# Substitutions in a nanobody designed against a DUF6894 protein

The target was a DUF6894 domain-containing protein from *Brevundimonas*.

Target sequence: MATYDFILSGVDAEMSLEGAASTDAEAWREAILFLSEMLREKPVREGGAFSLQIIVRNEGREICRVGASAH

Starting nanobody (VHH), numbered sequentially along the chain: EVQLVESGGGLVQPGRSLTLSCAASGFTVSENAMTWYRQAPGKQRELVAFITDDFTLYADSVKGRFTISRDNAKNSIYLQMNSLRPEDTALYYCAAFVDDPDSPDGPYVYWGQGTQVTVSS

Structure prediction before any mutation:
Amino acid sequence: MATYDFILSGVDAEMSLEGAASTDAEAWREAILFLSEMLREKPVREGGAFSLQIIVRNEGREICRVGASAH
Amino acid sequence: EVQLVESGGGLVQPGRSLTLSCAASGFTVSENAMTWYRQAPGKQRELVAFITDDFTLYADSVKGRFTISRDNAKNSIYLQMNSLRPEDTALYYCAAFVDDPDSPDGPYVYWGQGTQVTVSS
Repeated sequence: MATYDFILSGVDAEMSLEGAASTDAEAWREAILFLSEMLREKPVREGGAFSLQIIVRNEGREICRVGASAH
Repeated sequence: EVQLVESGGGLVQPGRSLTLSCAASGFTVSENAMTWYRQAPGKQRELVAFITDDFTLYADSVKGRFTISRDNAKNSIYLQMNSLRPEDTALYYCAAFVDDPDSPDGPYVYWGQGTQVTVSS
């Protein structure tokens, strides 16, 4: 198990979160799951543009970025 | 039908502990992602802890002090809050991310009413 940082942006303030995963691939899959859950929260809005991004890092090294937007 | 009921909040002194509970009905906690959020007056809503299966996320501000857990038999999640600080003062509420492939446009996030935690001397 390694510790990963999940940096969430696209809300009012950037948030840094920490999670554990066995591999970079697992951290990527968890970021996708987390993104999907955050998007479920957002659809209650009646339209409007948004942008949501999660950057996954392991000890400062960026593993991936996953995101979604509507314009 | 889906309901989330938080409890366990209160007024406590700095350095003390509290356990928050979120009892769920209308869906199975073990099959869905669950989140604790908090919001202080005049502040942005902050994600505190997130749990699915064996994966947990914690905000850096609470890492090492807070622990999210799940009790499938009671269909509940908990937030164990240790070493509480005045900065932890907020309304704490849980959210359920219910994934129903038969209703992709239906309810997707459910919120409880919240339970107040106040940390003050």

All structures and binding effects described here were computed, not measured.

## 1. Ala33→Tyr and Phe50→Val

In the model, Ala33→Tyr in CDR1 and Phe50→Val in CDR2 appeared to leave the nanobody worse at binding the target. One added an aromatic ring and the other removed one, but neither this design nor the start had a reliable pose to explain the result. The start remained the working design.

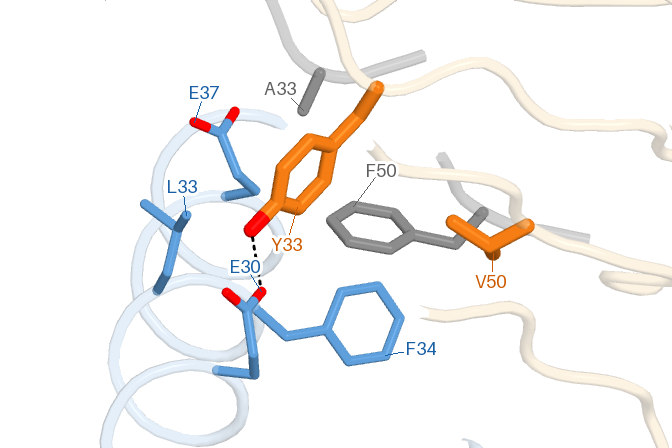
Ala33→Tyr and Phe50→Val with target Glu30, Leu33, Phe34 and Glu37, showing old side chains in gray, new ones in orange and target residues in blue. Only one of the repeated predictions is pictured each time, with dashes for its possible hydrogen bonds; the text follows the consensus of the predictions, so the two can differ.

## 2. Leu57→Phe

With Leu57→Phe in CDR2, the nanobody was predicted to bind more loosely than the working design. The side chain stayed hydrophobic but became larger and aromatic; its contacts could not be assigned.

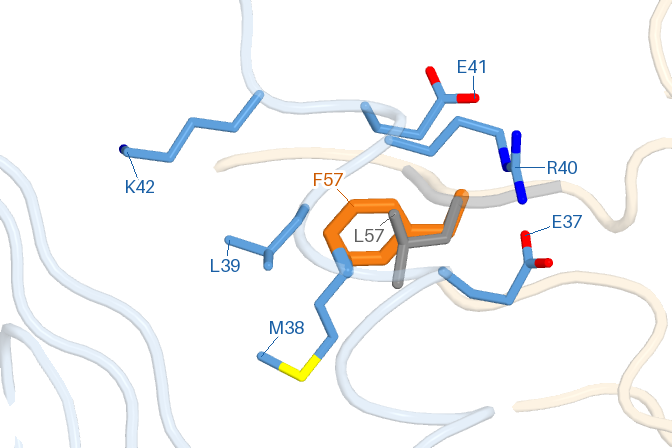
Leu57→Phe with target residues Glu37 to Lys42, the old binder superposed on the new pose.

## 3. Asp99→Lys

Against the working design, Asp99→Lys in CDR3 gave weaker predicted binding. The charge changed from negative to positive, but the uncertain pose identified no partner for either residue.

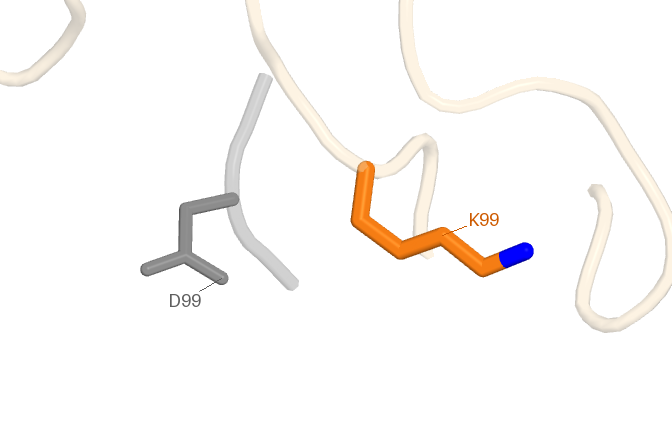
Asp99→Lys, the old binder superposed on the new pose, with no target residue near enough to draw.

## 4. Leu57→Arg

Modelled binding moved downward after Leu57→Arg. A long cationic side chain replaced a hydrophobic one in CDR2 without establishing a dependable pose.

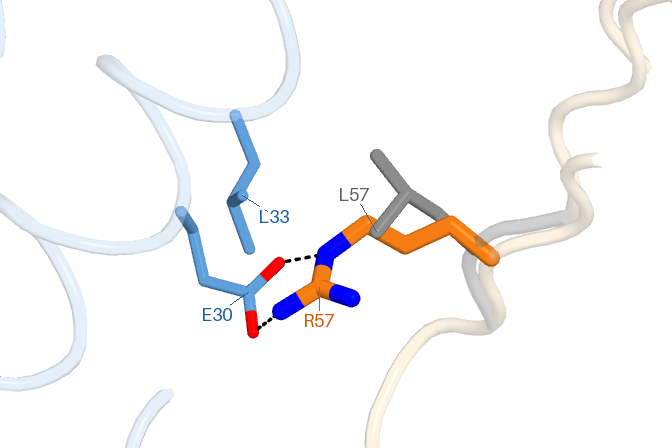
Leu57→Arg with target Glu30 and Leu33, the old binder superposed on the new pose.

## 5. Ala33→Tyr and Phe55→Tyr

Ala33→Tyr with Phe55→Tyr appeared to make a poorer binder in the model. CDR1 gained a phenolic ring and CDR2 a hydroxyl, and their effects could be neither separated nor traced to contacts.

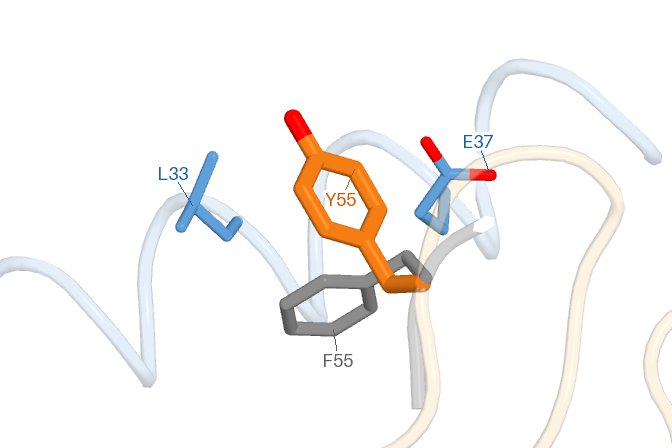
Phe55→Tyr with target Leu33 and Glu37, the old binder superposed on the new pose.

## 6. Phe55→Tyr and Tyr108→Met

Once Phe55→Tyr was paired with Tyr108→Met, predicted binding was looser than in the working design. The latter exchanged a CDR3 ring for a flexible thioether, but the binding geometry remained unresolved.

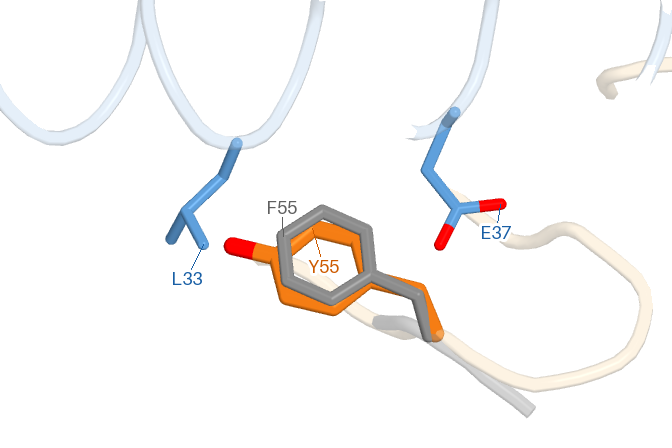
Phe55→Tyr with target Leu33 and Glu37, the old binder overlaid on the new pose.

## 7. Phe55→Lys

Compared with the working design, Phe55→Lys was computed to bind more weakly. An aromatic CDR2 residue became flexible and charged, again with no trustworthy contacts to interpret.

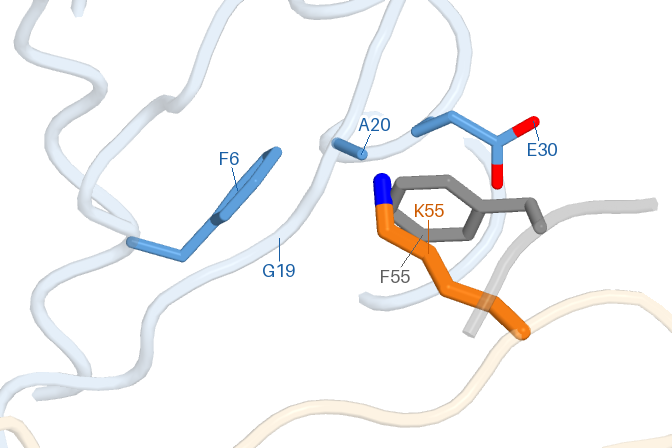
Phe55→Lys with target Phe6, Gly19, Ala20 and Glu30.

## 8. Leu57→Tyr

According to the model, binding declined after Leu57→Tyr. Leucine had now outperformed phenylalanine, arginine and tyrosine, suggesting a preference for a smaller aliphatic side chain, although none of these poses was reliable.

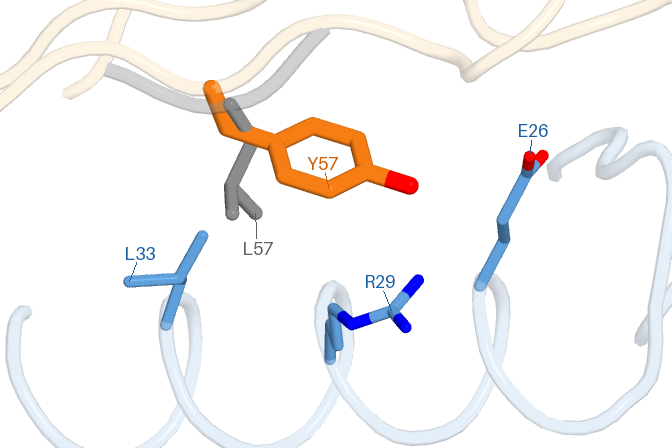
Leu57→Tyr with target Glu26, Arg29 and Leu33, the old binder superposed on the new pose.

## 9. Tyr58→Lys and Asp99→Trp

Tyr58→Lys in CDR2 and Asp99→Trp in CDR3 appeared to worsen modelled binding. Both made the net charge more positive, but no settled pose linked this to the outcome. The start was still the working design.

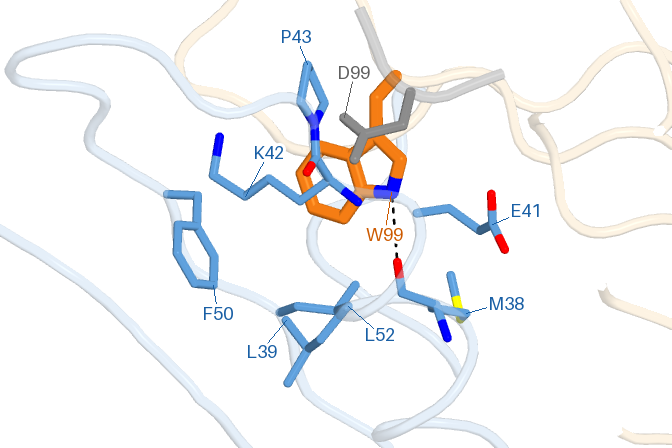
Asp99→Trp with target residues including Met38, Leu39, Glu41 and Lys42, the old binder superposed on the new pose.

## 10. Phe97→His

With Phe97→His in CDR3, the nanobody was predicted to bind far more tightly. A well-defined pose emerged, in which His97 lay against the target's helical residues Glu37, Arg40 and Glu41. It formed hydrogen bonds to both glutamates and to the Glu37 backbone.

Histidine keeps a flat ring while adding polar nitrogens, which probably suited this charged surface better than phenylalanine's hydrocarbon ring. This became the working design.

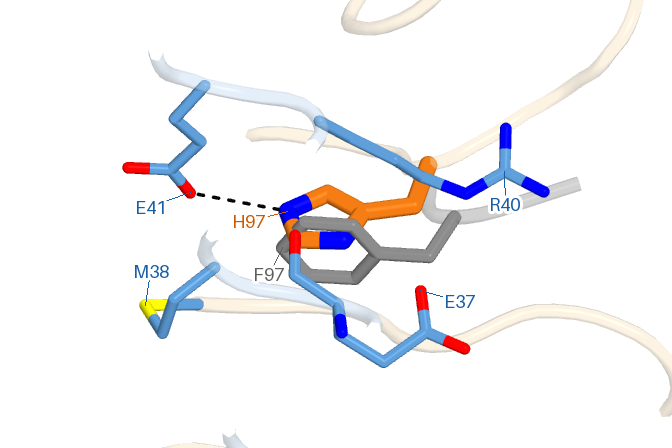
Phe97→His with target Glu37, Met38, Arg40 and Glu41.

## 11. Tyr58→Ser

Against the new working design, Tyr58→Ser was about equivalent in predicted binding. Either residue made a backbone-to-backbone hydrogen bond with Glu18 in a target strand, which may explain why the ring was dispensable. Tyr58 was retained.

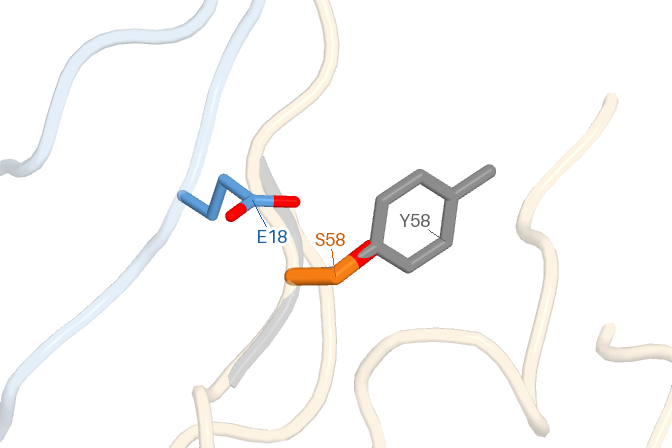
Tyr58→Ser with target Glu18.

## 12. Asp99→Asn

Computed binding moved neither clearly up nor down after Asp99→Asn. A salt bridge to target Arg40 became a hydrogen bond, suggesting that a neutral polar partner could serve about as well as a carboxylate. Asp99 was retained.

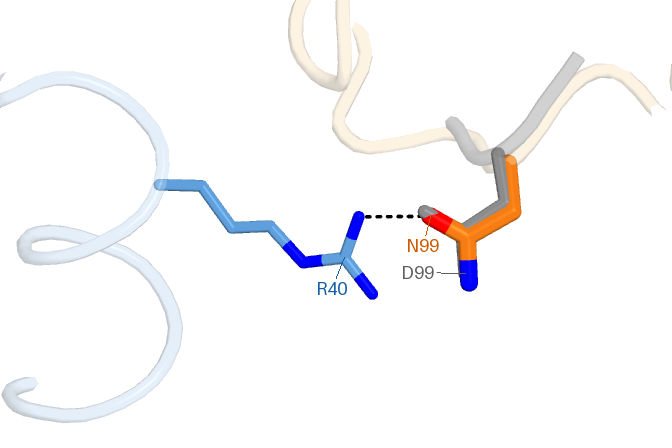
Asp99→Asn with target Arg40.

## 13. Thr52→Arg

In the model, Thr52→Arg in CDR2 appeared to leave the nanobody better at binding. Threonine had made no consistent contact, whereas arginine formed a salt bridge with target Glu30 and rested against Leu33 and Glu37. Its length and positive charge probably let it engage an acidic helical surface beyond threonine's reach. Arg52 joined His97 in the working design.

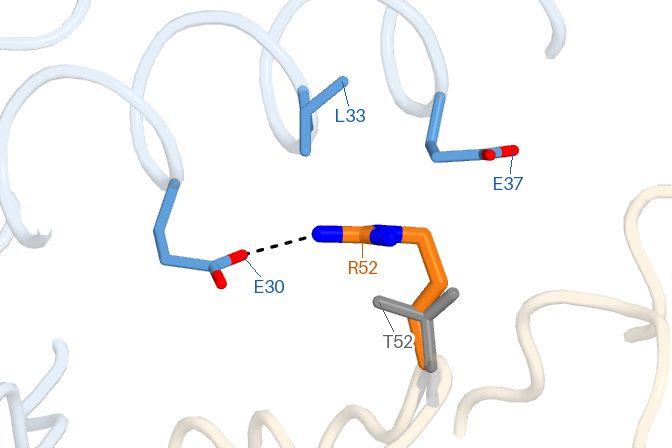
Thr52→Arg with target Glu30, Leu33 and Glu37.

## 14. Tyr108→Arg

With Tyr108→Arg in place, the nanobody was predicted to bind much as before. Both residues packed against target Arg40 and hydrogen-bonded to it through their own backbone. These preserved contacts apparently mattered more than the positive charge newly placed beside Arg40. Tyr108 was retained.

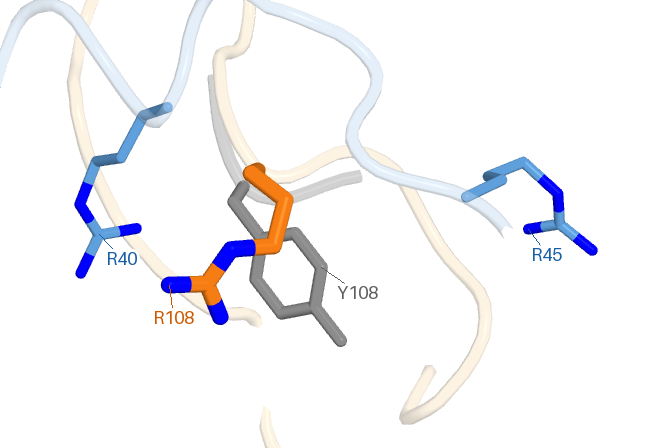
Tyr108→Arg with the target's Arg40 and Arg45.

## 15. Phe55→Lys

Relative to the working design, now carrying Arg52 and His97, Phe55→Lys gave weaker predicted binding. Phenylalanine had packed against target Phe6 and Glu30. Lysine kept the Glu30 contact and gained a salt bridge with Glu26 but lost Phe6, so the ion pair seemingly did not compensate for the aromatic packing. Phe55 was retained.

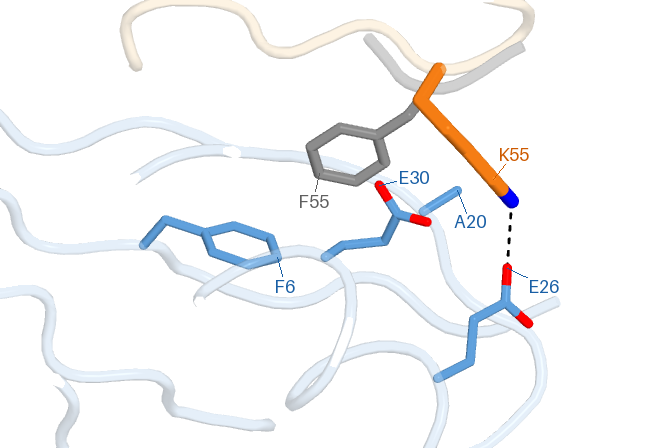
Phe55→Lys with target Phe6, Ala20, Glu26 and Glu30.

## 16. Tyr58→Leu and His97→Tyr

Modelled binding moved upward after Tyr58→Leu and His97→Tyr. Leu58 preserved the backbone hydrogen bond with target Glu18. Tyr97 gave up histidine's hydrogen bonds to target Glu37, but kept the bond to Glu41 and the packing against Glu37, Arg40 and Glu41, and also reached Met38.

Elsewhere, nanobody framework residues Arg45, Glu46 and Trp111 gained packing against target Asp12, Met15 and Glu41, respectively. Nanobody Leu47 and Arg52 lost their respective packing against Met15 and Glu37. The larger polar ring at position 97 plausibly helped, but neither substitution was tested alone. Both entered the working design.

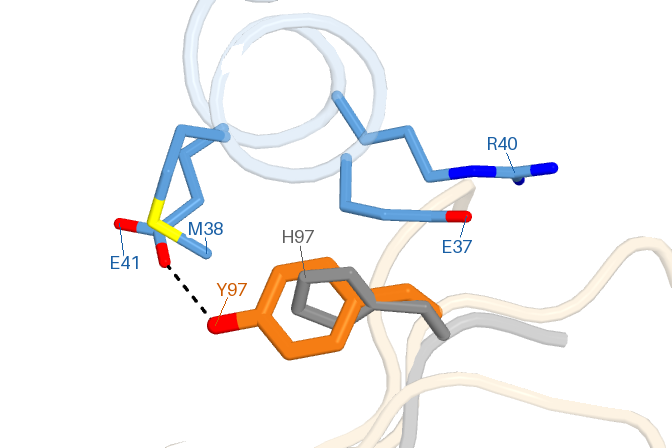
His97→Tyr with target Glu37, Met38, Arg40 and Glu41.

## 17. Tyr97→Phe and Tyr108→Pro

Tyr97→Phe with Tyr108→Pro appeared to leave the nanobody a poorer binder in the model. Phe97 still touched target Glu37, Met38 and Arg40 but lost both packing and hydrogen bonding with Glu41, while Pro108 preserved tyrosine's contacts with Arg40. Nanobody Leu47 regained target Met15, and the packing of framework Arg45 and Glu46 against Asp12 and Met15 disappeared.

A cost for removing the hydroxyl at position 97 would agree with design 10, although proline's restriction of the loop could also have contributed. Neither substitution was kept.

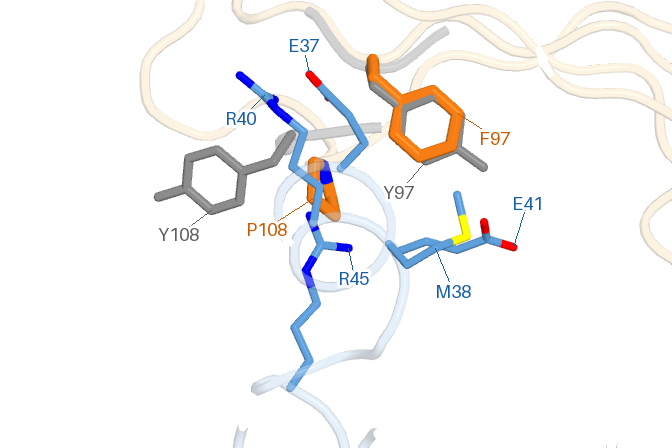
Tyr97→Phe and Tyr108→Pro with the target's Glu37, Met38, Arg40, Glu41 and Arg45.

## 18. Phe55→Met and Leu58→Tyr

Once Phe55→Met and Leu58→Tyr were introduced, the nanobody was predicted to bind more loosely. Met55 contacted target Glu30 but no longer Phe6, and position 58 kept its backbone bond to Glu18. Nanobody Arg45 lost its packing and salt bridge with target Asp12, and Glu46 left Met15. Meanwhile, nanobody Gln44, Leu47 and Arg52 gained packing against Asp12, Met38 and Glu37, respectively.

The loss of Phe6 echoed design 15, but the reversion at position 58 could not be excluded as a cause. The working design was unchanged.

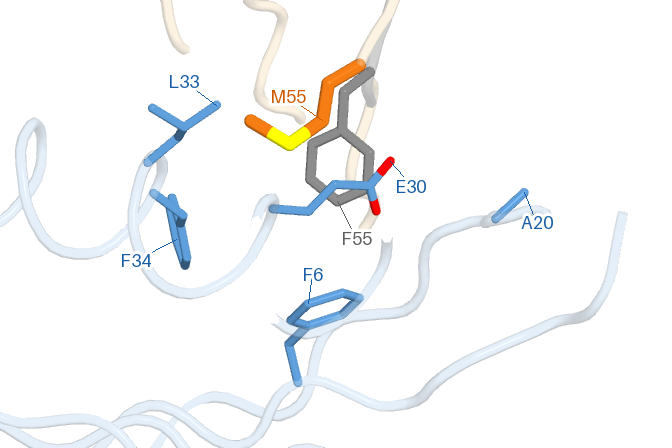
Phe55→Met with target Phe6, Ala20, Glu30, Leu33 and Phe34.

## Final design and target preferences

Design 16 ranked best overall, differing from the start by Thr52→Arg, Tyr58→Leu and Phe97→Tyr. Its predicted binding was far better than that of the start, and its interface was modelled with confidence.

Final sequence: EVQLVESGGGLVQPGRSLTLSCAASGFTVSENAMTWYRQAPGKQRELVAFIRDDFTLLADSVKGRFTISRDNAKNSIYLQMNSLRPEDTALYYCAAYVDDPDSPDGPYVYWGQGTQVTVSS

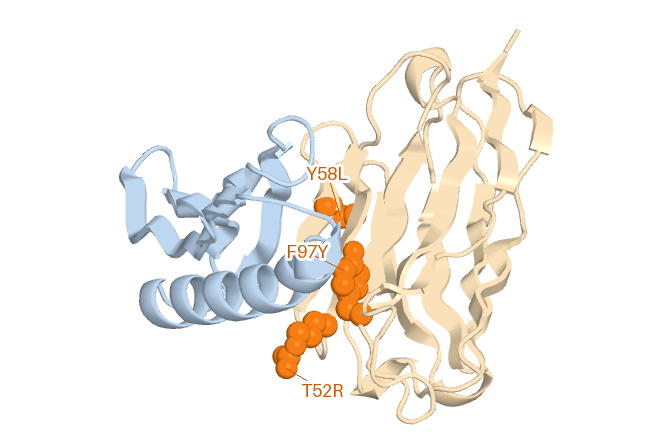
The final complex, with the target in pale blue, the binder in pale orange and side chains differing from the start as orange spheres.

Against the target's charged helical surface, the predictions favored a ring capable of hydrogen bonding at nanobody position 97, where histidine and tyrosine both engaged target Glu41. They also favored a long cationic residue at position 52, whose salt bridge was with target Glu37 in the final model. Hydrophobic packing came from nanobody Phe55 against target Phe6, Leu57 against Phe6, Leu17 and Phe34, and Phe50 against Phe34 and Met38, although position 50 was never varied alone. The framework added untested salt bridges from Arg45 to target Asp12 and Glu41, and from Lys63 to Glu18.

Nanobody positions 58 and 108, which hydrogen-bonded through their backbones, tolerated serine and arginine, respectively, and position 99 accepted aspartate or asparagine opposite target Arg40. The predictions argued against phenylalanine at position 97, a flexible chain in place of the ring at 55 and, on the less certain evidence of the starting background, bulkier residues at 57 or lysine at 99.